A minibinder against a ComF family protein

An arginine stood on a helix of the target, close to two leucines, offering both a positive charge and a long hydrocarbon stem. The rest of the site spread over nearby strands and loops. The target was a ComF family protein from Pseudomonadota, and the binder was a 71-residue miniprotein that met it with two helices.

Here is the target: MRRCGACLGQEVALDLSVAGVDYGFPWNELLQQFKFGGRPELAELLLDRLDAALDDARPPAPDWLLPVPLALPRLRERGYNQSWELARRMARRRGLRCDARLLLRLRDTPHQIALPAAQRASNMRGAFAVEPLRLAELRGRSVALVDDVMTTGATLRELARVLRAAGVIHVQAWIIARTPLPP

And here is the starting binder: MIAAIERRIEELEEQIIEVRARLDALITSPERDGPAVRRELERLLKELYRLQDENMEAWDALERAERRARR

Every structure and outcome described here came from a model's prediction, and none from an experiment. Each step altered the best design so far, the current lead, and was judged against it.

Step 1. We begin on the binder's second helix, with valine in place of Leu41. The leucine had rested against Pro132 and Leu133 in a target loop. Predicted affinity fell sharply, and the starting design stayed. The variant could not be placed on the target with confidence, so there were no new contacts to read. Valine is shorter than leucine and less suited to a helix, and either property could have weakened the fit against that loop.

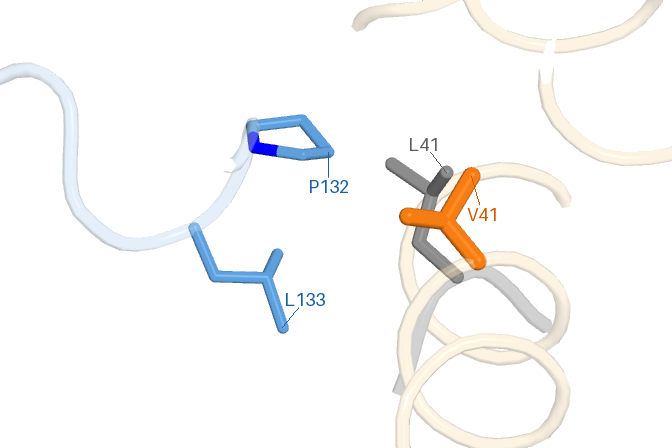
Valine in place of the binder's Leu41, with the old side chain in gray, the new one in orange, and the target's Pro132 and Leu133 in blue. The close-ups each come from a single predicted structure, whose polar contacts are dashed; some don't hold up in repeat predictions, and the text doesn't count them.

Step 2. Two changes came together: aspartate in place of Glu13 and arginine in place of Tyr49. The glutamate had touched the target's Leu72 and formed a salt bridge with Arg76, while the tyrosine lay against the target's Arg101 and hydrogen-bonded to Glu131. The pair ranked far worse and was dropped. Asp13 kept the salt bridge but lost Leu72, Arg49 stayed against Arg101 without the hydrogen bond, and the binder's Arg38 left the target's Leu133. Setting one positive charge against another may have been costly, though the shorter acid could have shared the blame.

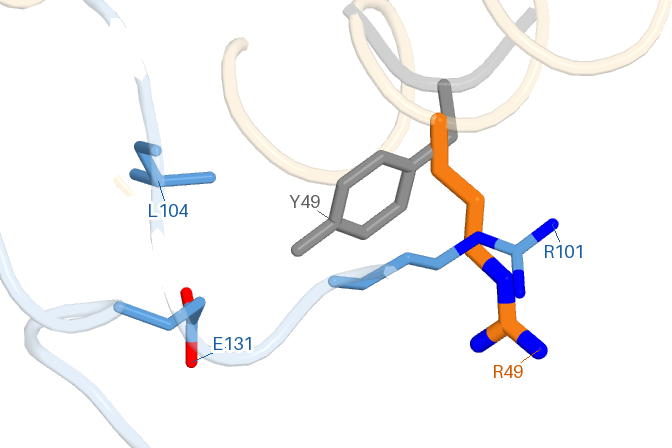
Arginine in place of the binder's Tyr49, with the target's Arg101, Leu104 and Glu131.

Step 3. Next came phenylalanine in place of Trp59, whose indole had lain against the target's Leu75 and Arg76. This change was expected to help, and the variant became the current lead. Phenylalanine kept those partners and also reached the target's Gly79. Glycine leaves the backbone exposed, and the smaller ring probably settled against it more easily.

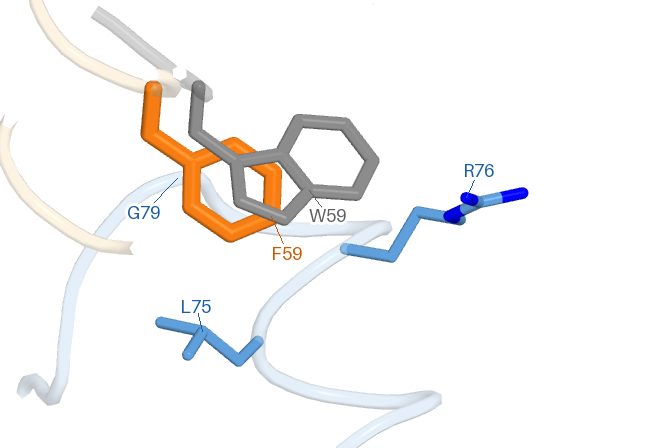
Phenylalanine in place of the binder's Trp59, with the target's Leu75, Arg76 and Gly79.

Step 4. This step put aspartate in place of Glu10 and arginine in place of Glu63. Glu10 had only grazed the target's Arg76, and Glu63 had no lasting partner. Predicted affinity rose, and both changes joined Phe59 in the current lead. Asp10 formed a salt bridge with Arg76, and Arg63 hydrogen-bonded to the backbone of the target's Gly79. The binder's Ile9 also settled against Arg76, and its Tyr49 gained a backbone hydrogen bond with the target's Arg101. Either new polar link could have explained the gain, and this step could not separate them.

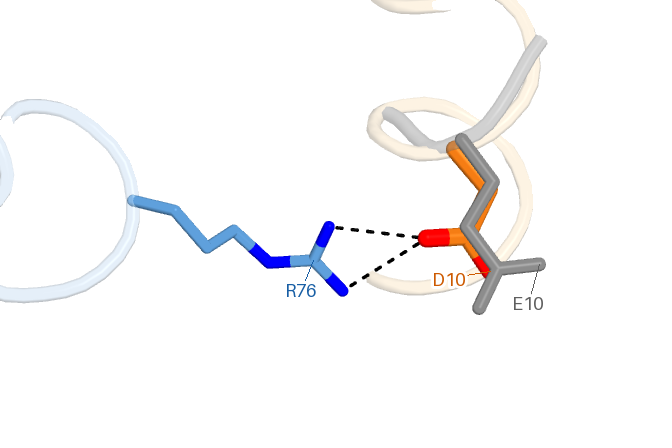
Aspartate in place of the binder's Glu10, with the target's Arg76.

Step 5. Now consider glutamine in place of Glu13, which in the current lead formed a salt bridge with the target's Arg76. The predicted effect was negative, so glutamate stayed. Glutamine touched the target's Leu72 but made no salt bridge, and the binder's Ile9 lost its contact with Arg76. Since the two side chains are nearly the same size, the missing charge was the likely cause.

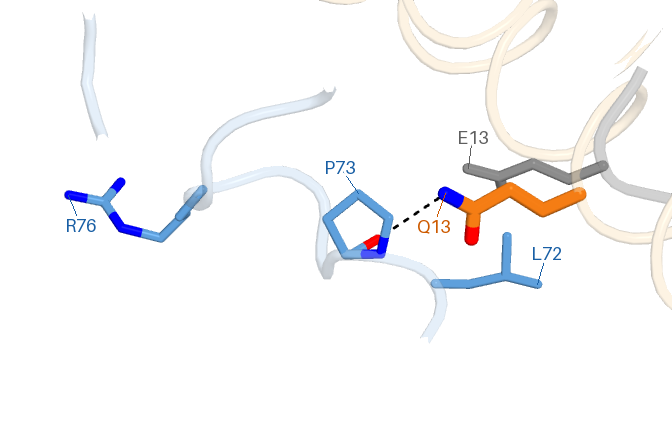
Glutamine in place of the binder's Glu13, with the target's Leu72, Pro73 and Arg76.

Step 6. Phenylalanine in place of Tyr49 removed just a hydroxyl group. The tyrosine had leaned on the target's Arg101 and made hydrogen bonds with that residue and Glu131. The change was predicted to be tolerated, with no clear gain, and was not kept. The ring lay against the target's Arg101 and Leu104, without the hydrogen bonds. Either those bonds contributed little or the added packing made up for them.

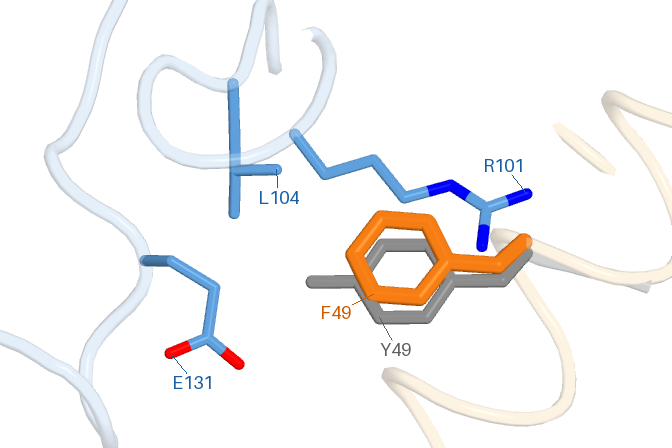
Phenylalanine in place of the binder's Tyr49, with the target's Arg101, Leu104 and Glu131.

Step 7. Phenylalanine in place of Tyr49 returned, together with phenylalanine in place of Glu13. On the target, the tyrosine had engaged Arg101 and Glu131, and the glutamate had paired with Arg76. The combination ranked worse and was set aside. Phe13 spread over the target's Leu72, Leu75 and Arg76, and Phe49 again met Arg101 and Leu104. The binder's Ile9 lost Arg76, and its Met56 lost the target's Leu75 and Tyr80. Because Phe49 alone had been neutral, suspicion fell on position 13.

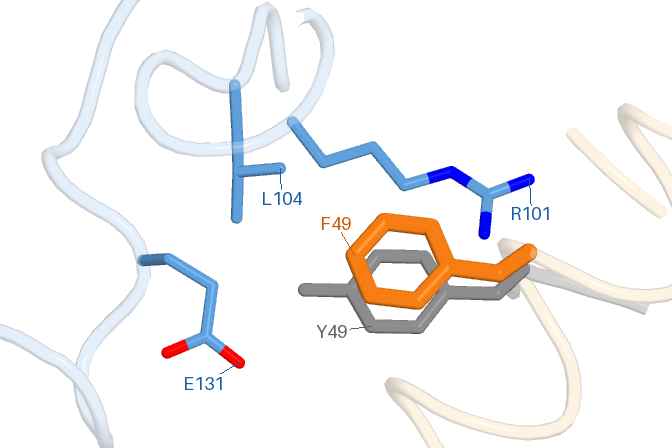
Phenylalanine in place of the binder's Tyr49, shown among the target's Arg101, Leu104 and Glu131.

Step 8. Then came phenylalanine in place of Glu13 alone, again replacing the acid that paired with the target's Arg76. It was predicted to be damaging, and the current lead held. The ring covered the target's Leu72, Leu75 and Arg76, while the binder's Asp24 gained a salt bridge to Arg107 and its Ile27 reached Ala129. However, the binder's Ile9 left Arg76, Met56 left Leu75, and Tyr49 lost its backbone hydrogen bond with Arg101. Broader nonpolar contact apparently could not repay the lost charge pair and the disturbed packing.

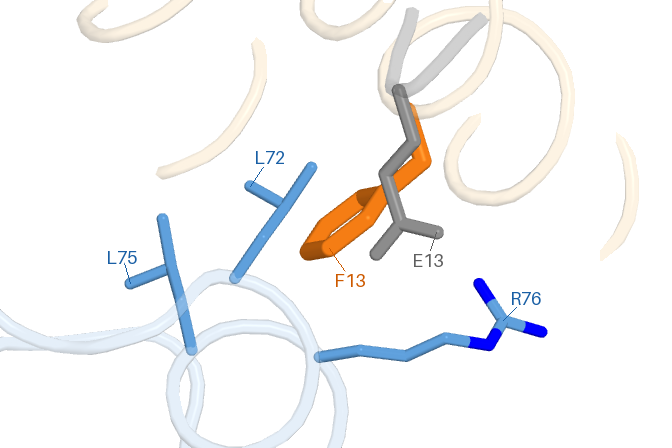
Phenylalanine in place of the binder's Glu13, with the target's Leu72, Leu75 and Arg76.

Step 9. Each helix took a change here: phenylalanine in place of Leu23 and valine in place of Leu41. Leu23 had only brushed the target's Leu106, whereas Leu41 sat against Pro132 and Leu133. Predicted affinity fell steeply, and neither change was kept. The binder was modelled in a different pose, with Phe23 against the target's Pro26, Trp27, Leu30 and Leu45, and Val41 against the target's Phe25 and Pro26. Val41 had already fared badly alone, so it may have been enough to unseat the original arrangement. The part played by Phe23 remained unclear.

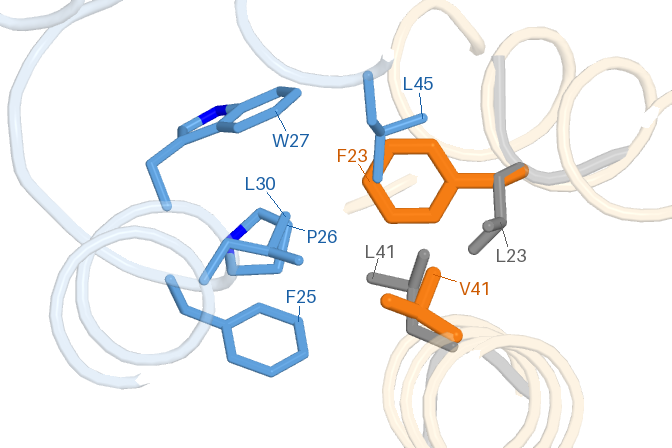
Phenylalanine in place of Leu23 and valine in place of Leu41, with the old binder laid onto the new pose beside the target's Phe25, Pro26, Trp27, Leu30 and Leu45.

Step 10. On the first helix, we turn to lysine in place of Arg20. The arginine had hydrogen-bonded to the target's backbone at Arg105 and Leu106, lain against Leu106 and formed a salt bridge with Asp108. The variant ranked about the same, so arginine remained. Lysine kept the salt bridge and the bond to Arg105, and rested on Arg105 and Leu106, though the bond to Leu106 was gone. The binder's Asp24 also paired with the target's Arg107. A long, positive side chain of either kind seemed to serve.

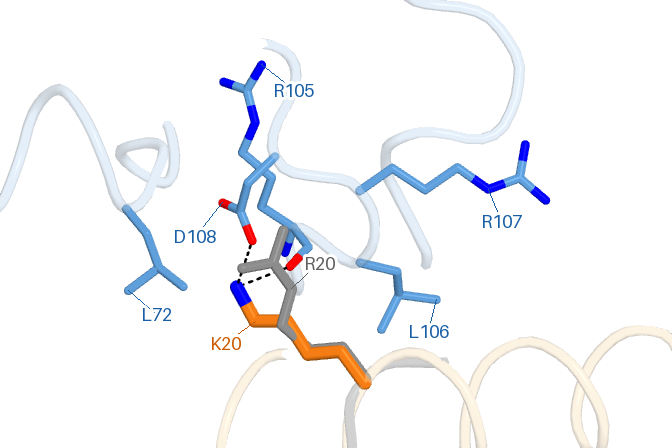
Lysine in place of the binder's Arg20, with the target's Leu72, Arg105, Leu106, Arg107 and Asp108.

Step 11. The next pair was leucine in place of Asp24 and glutamate in place of Gln52. Asp24 had touched the target's Leu106, and Gln52 had skimmed Arg101. Predicted affinity hardly moved, and the current lead stood. Leu24 contacted the target's Leu106, Arg107 and Gly126, Glu52 formed a salt bridge with Arg101, and the binder's Leu23 closed on Leu106. The contacts did not explain why these additions brought no benefit.

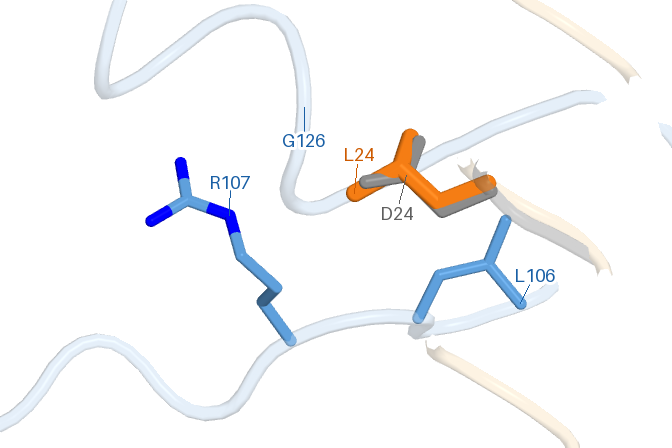
Leucine in place of the binder's Asp24, with the target's Leu106, Arg107 and Gly126.

Step 12. Threonine in place of Ile17 put a smaller, more polar residue where isoleucine had met the target's Leu72. The predicted effect was neutral, and isoleucine was retained. Threonine made only glancing contact with Leu72, which suggested that this bit of packing carried little weight, perhaps because the binder's Ile16 also covered that leucine.

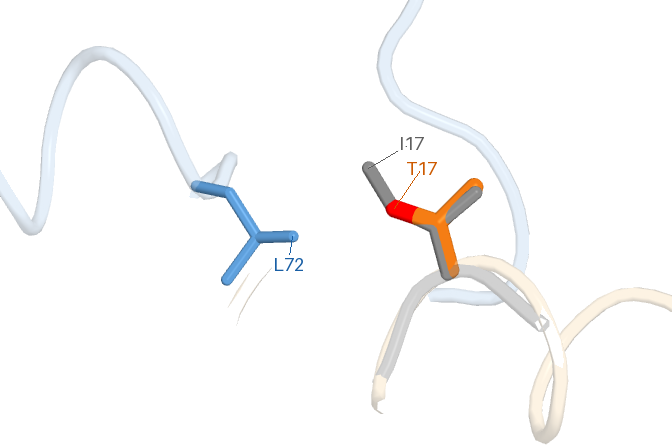
Threonine in place of the binder's Ile17, with the target's Leu72.

Step 13. Asparagine in place of Asp10 exchanged an acid for an amide at a salt bridge with the target's Arg76. This ranked about level with the current lead and was not adopted. Asparagine held Arg76 through a hydrogen bond. A short polar partner therefore seemed sufficient here, in contrast to position 13, where the amide had lost the link to Arg76.

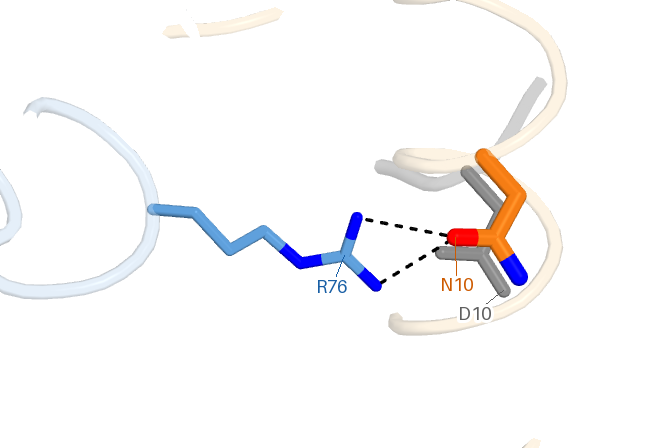
Asparagine in place of the binder's Asp10, with the target's Arg76.

Step 14. Arginine in place of Glu42 reversed the charge of a residue lying against the target's Leu133. The reversal was predicted to be tolerated, without advantage, so glutamate stayed. Arginine touched Leu133 too. That contact probably relied on the hydrocarbon stem that both side chains have, whatever the charge at the tip.

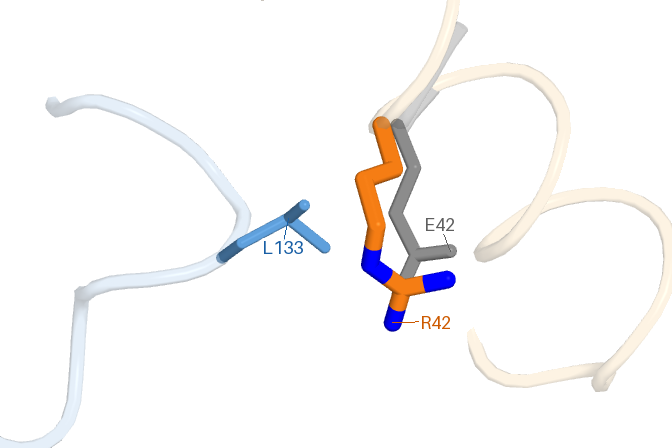
Arginine in place of the binder's Glu42, with the target's Leu133.

Step 15. This step brought leucine in place of Ile9 and leucine in place of Arg63. Ile9 had rested on the target's Arg76, and Arg63 had hydrogen-bonded to the backbone of Gly79. Together the changes were expected to hurt, and both were discarded. Leu9 still lay against Arg76, but Leu63 found no stable partner. The lost hydrogen bond, which a leucine side chain cannot make, was the likelier cause, although neither change was tested alone.

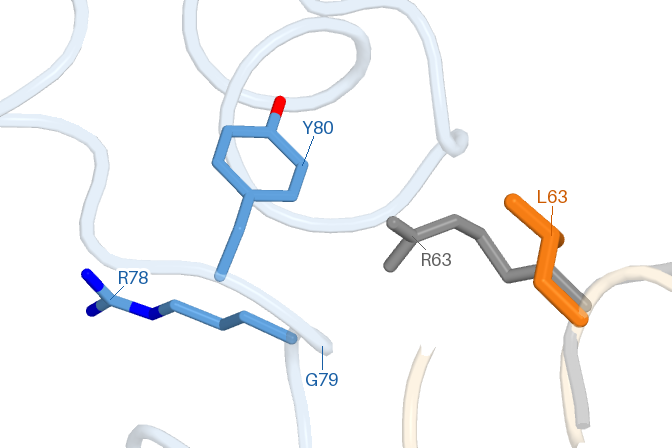
Leucine in place of the binder's Arg63, with the target's Arg78, Gly79 and Tyr80.

Step 16. Leucine in place of Asp24 was also tried by itself, where the aspartate had touched the target's Leu106. Predicted affinity was essentially unchanged, and aspartate stayed. The new leucine rested on Leu106, and the binder's Leu23 joined it. As in step 11, more nonpolar surface here appeared to offer little.

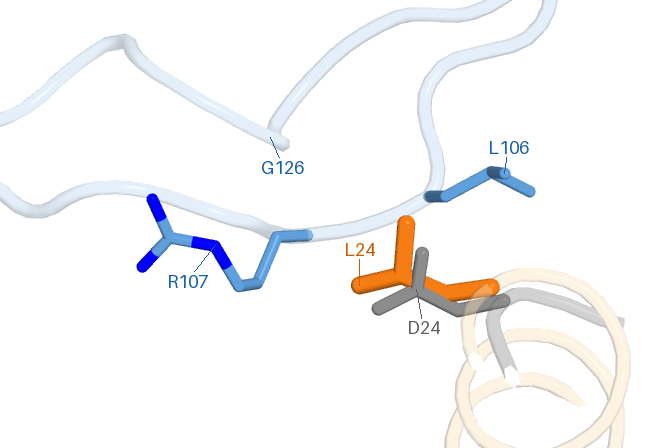
Leucine in place of the binder's Asp24, shown beside the target's Leu106, Arg107 and Gly126.

The best design overall was the one from step 4, with aspartate in place of Glu10, phenylalanine in place of Trp59 and arginine in place of Glu63. It ranked better than the start, and its interface was predicted with confidence.

Here is its sequence: MIAAIERRIDELEEQIIEVRARLDALITSPERDGPAVRRELERLLKELYRLQDENMEAFDALRRAERRARR

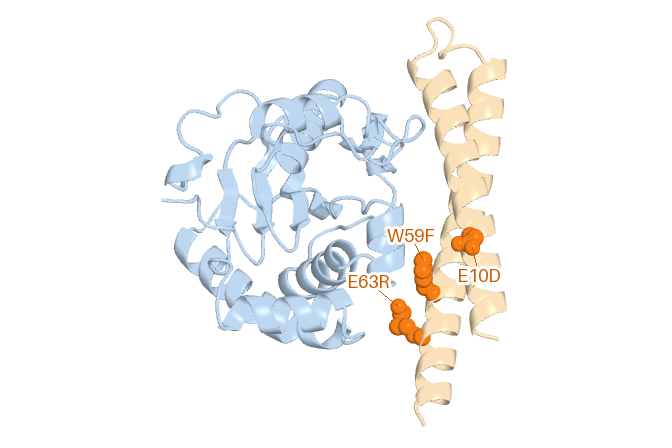
The whole final complex, with the target in pale blue, the binder in pale orange and the side chains that differ from the start as orange spheres.

So what did this target want from a binder? Around the target's Arg76, the predictions favored glutamate at binder position 13 and accepted either aspartate or asparagine at 10, with Ile9 packed alongside. Near the target's Leu75 and Gly79, they preferred phenylalanine to tryptophan at binder position 59. They probably also favored a long hydrogen-bond donor such as arginine at 63, though that position never changed alone.

Elsewhere on the binder, the predictions favored leucine at 41 against the target's Pro132 and Leu133. They accepted tyrosine or phenylalanine at 49 against the target's Arg101, and arginine or lysine at 20 beside its Asp108. Binder positions 17, 24, 42 and 52 tolerated the changes tried, without gain. The choices to avoid were valine at 41 and glutamine or phenylalanine at 13, along with, less certainly, aspartate at 13, arginine at 49 and leucine at 63.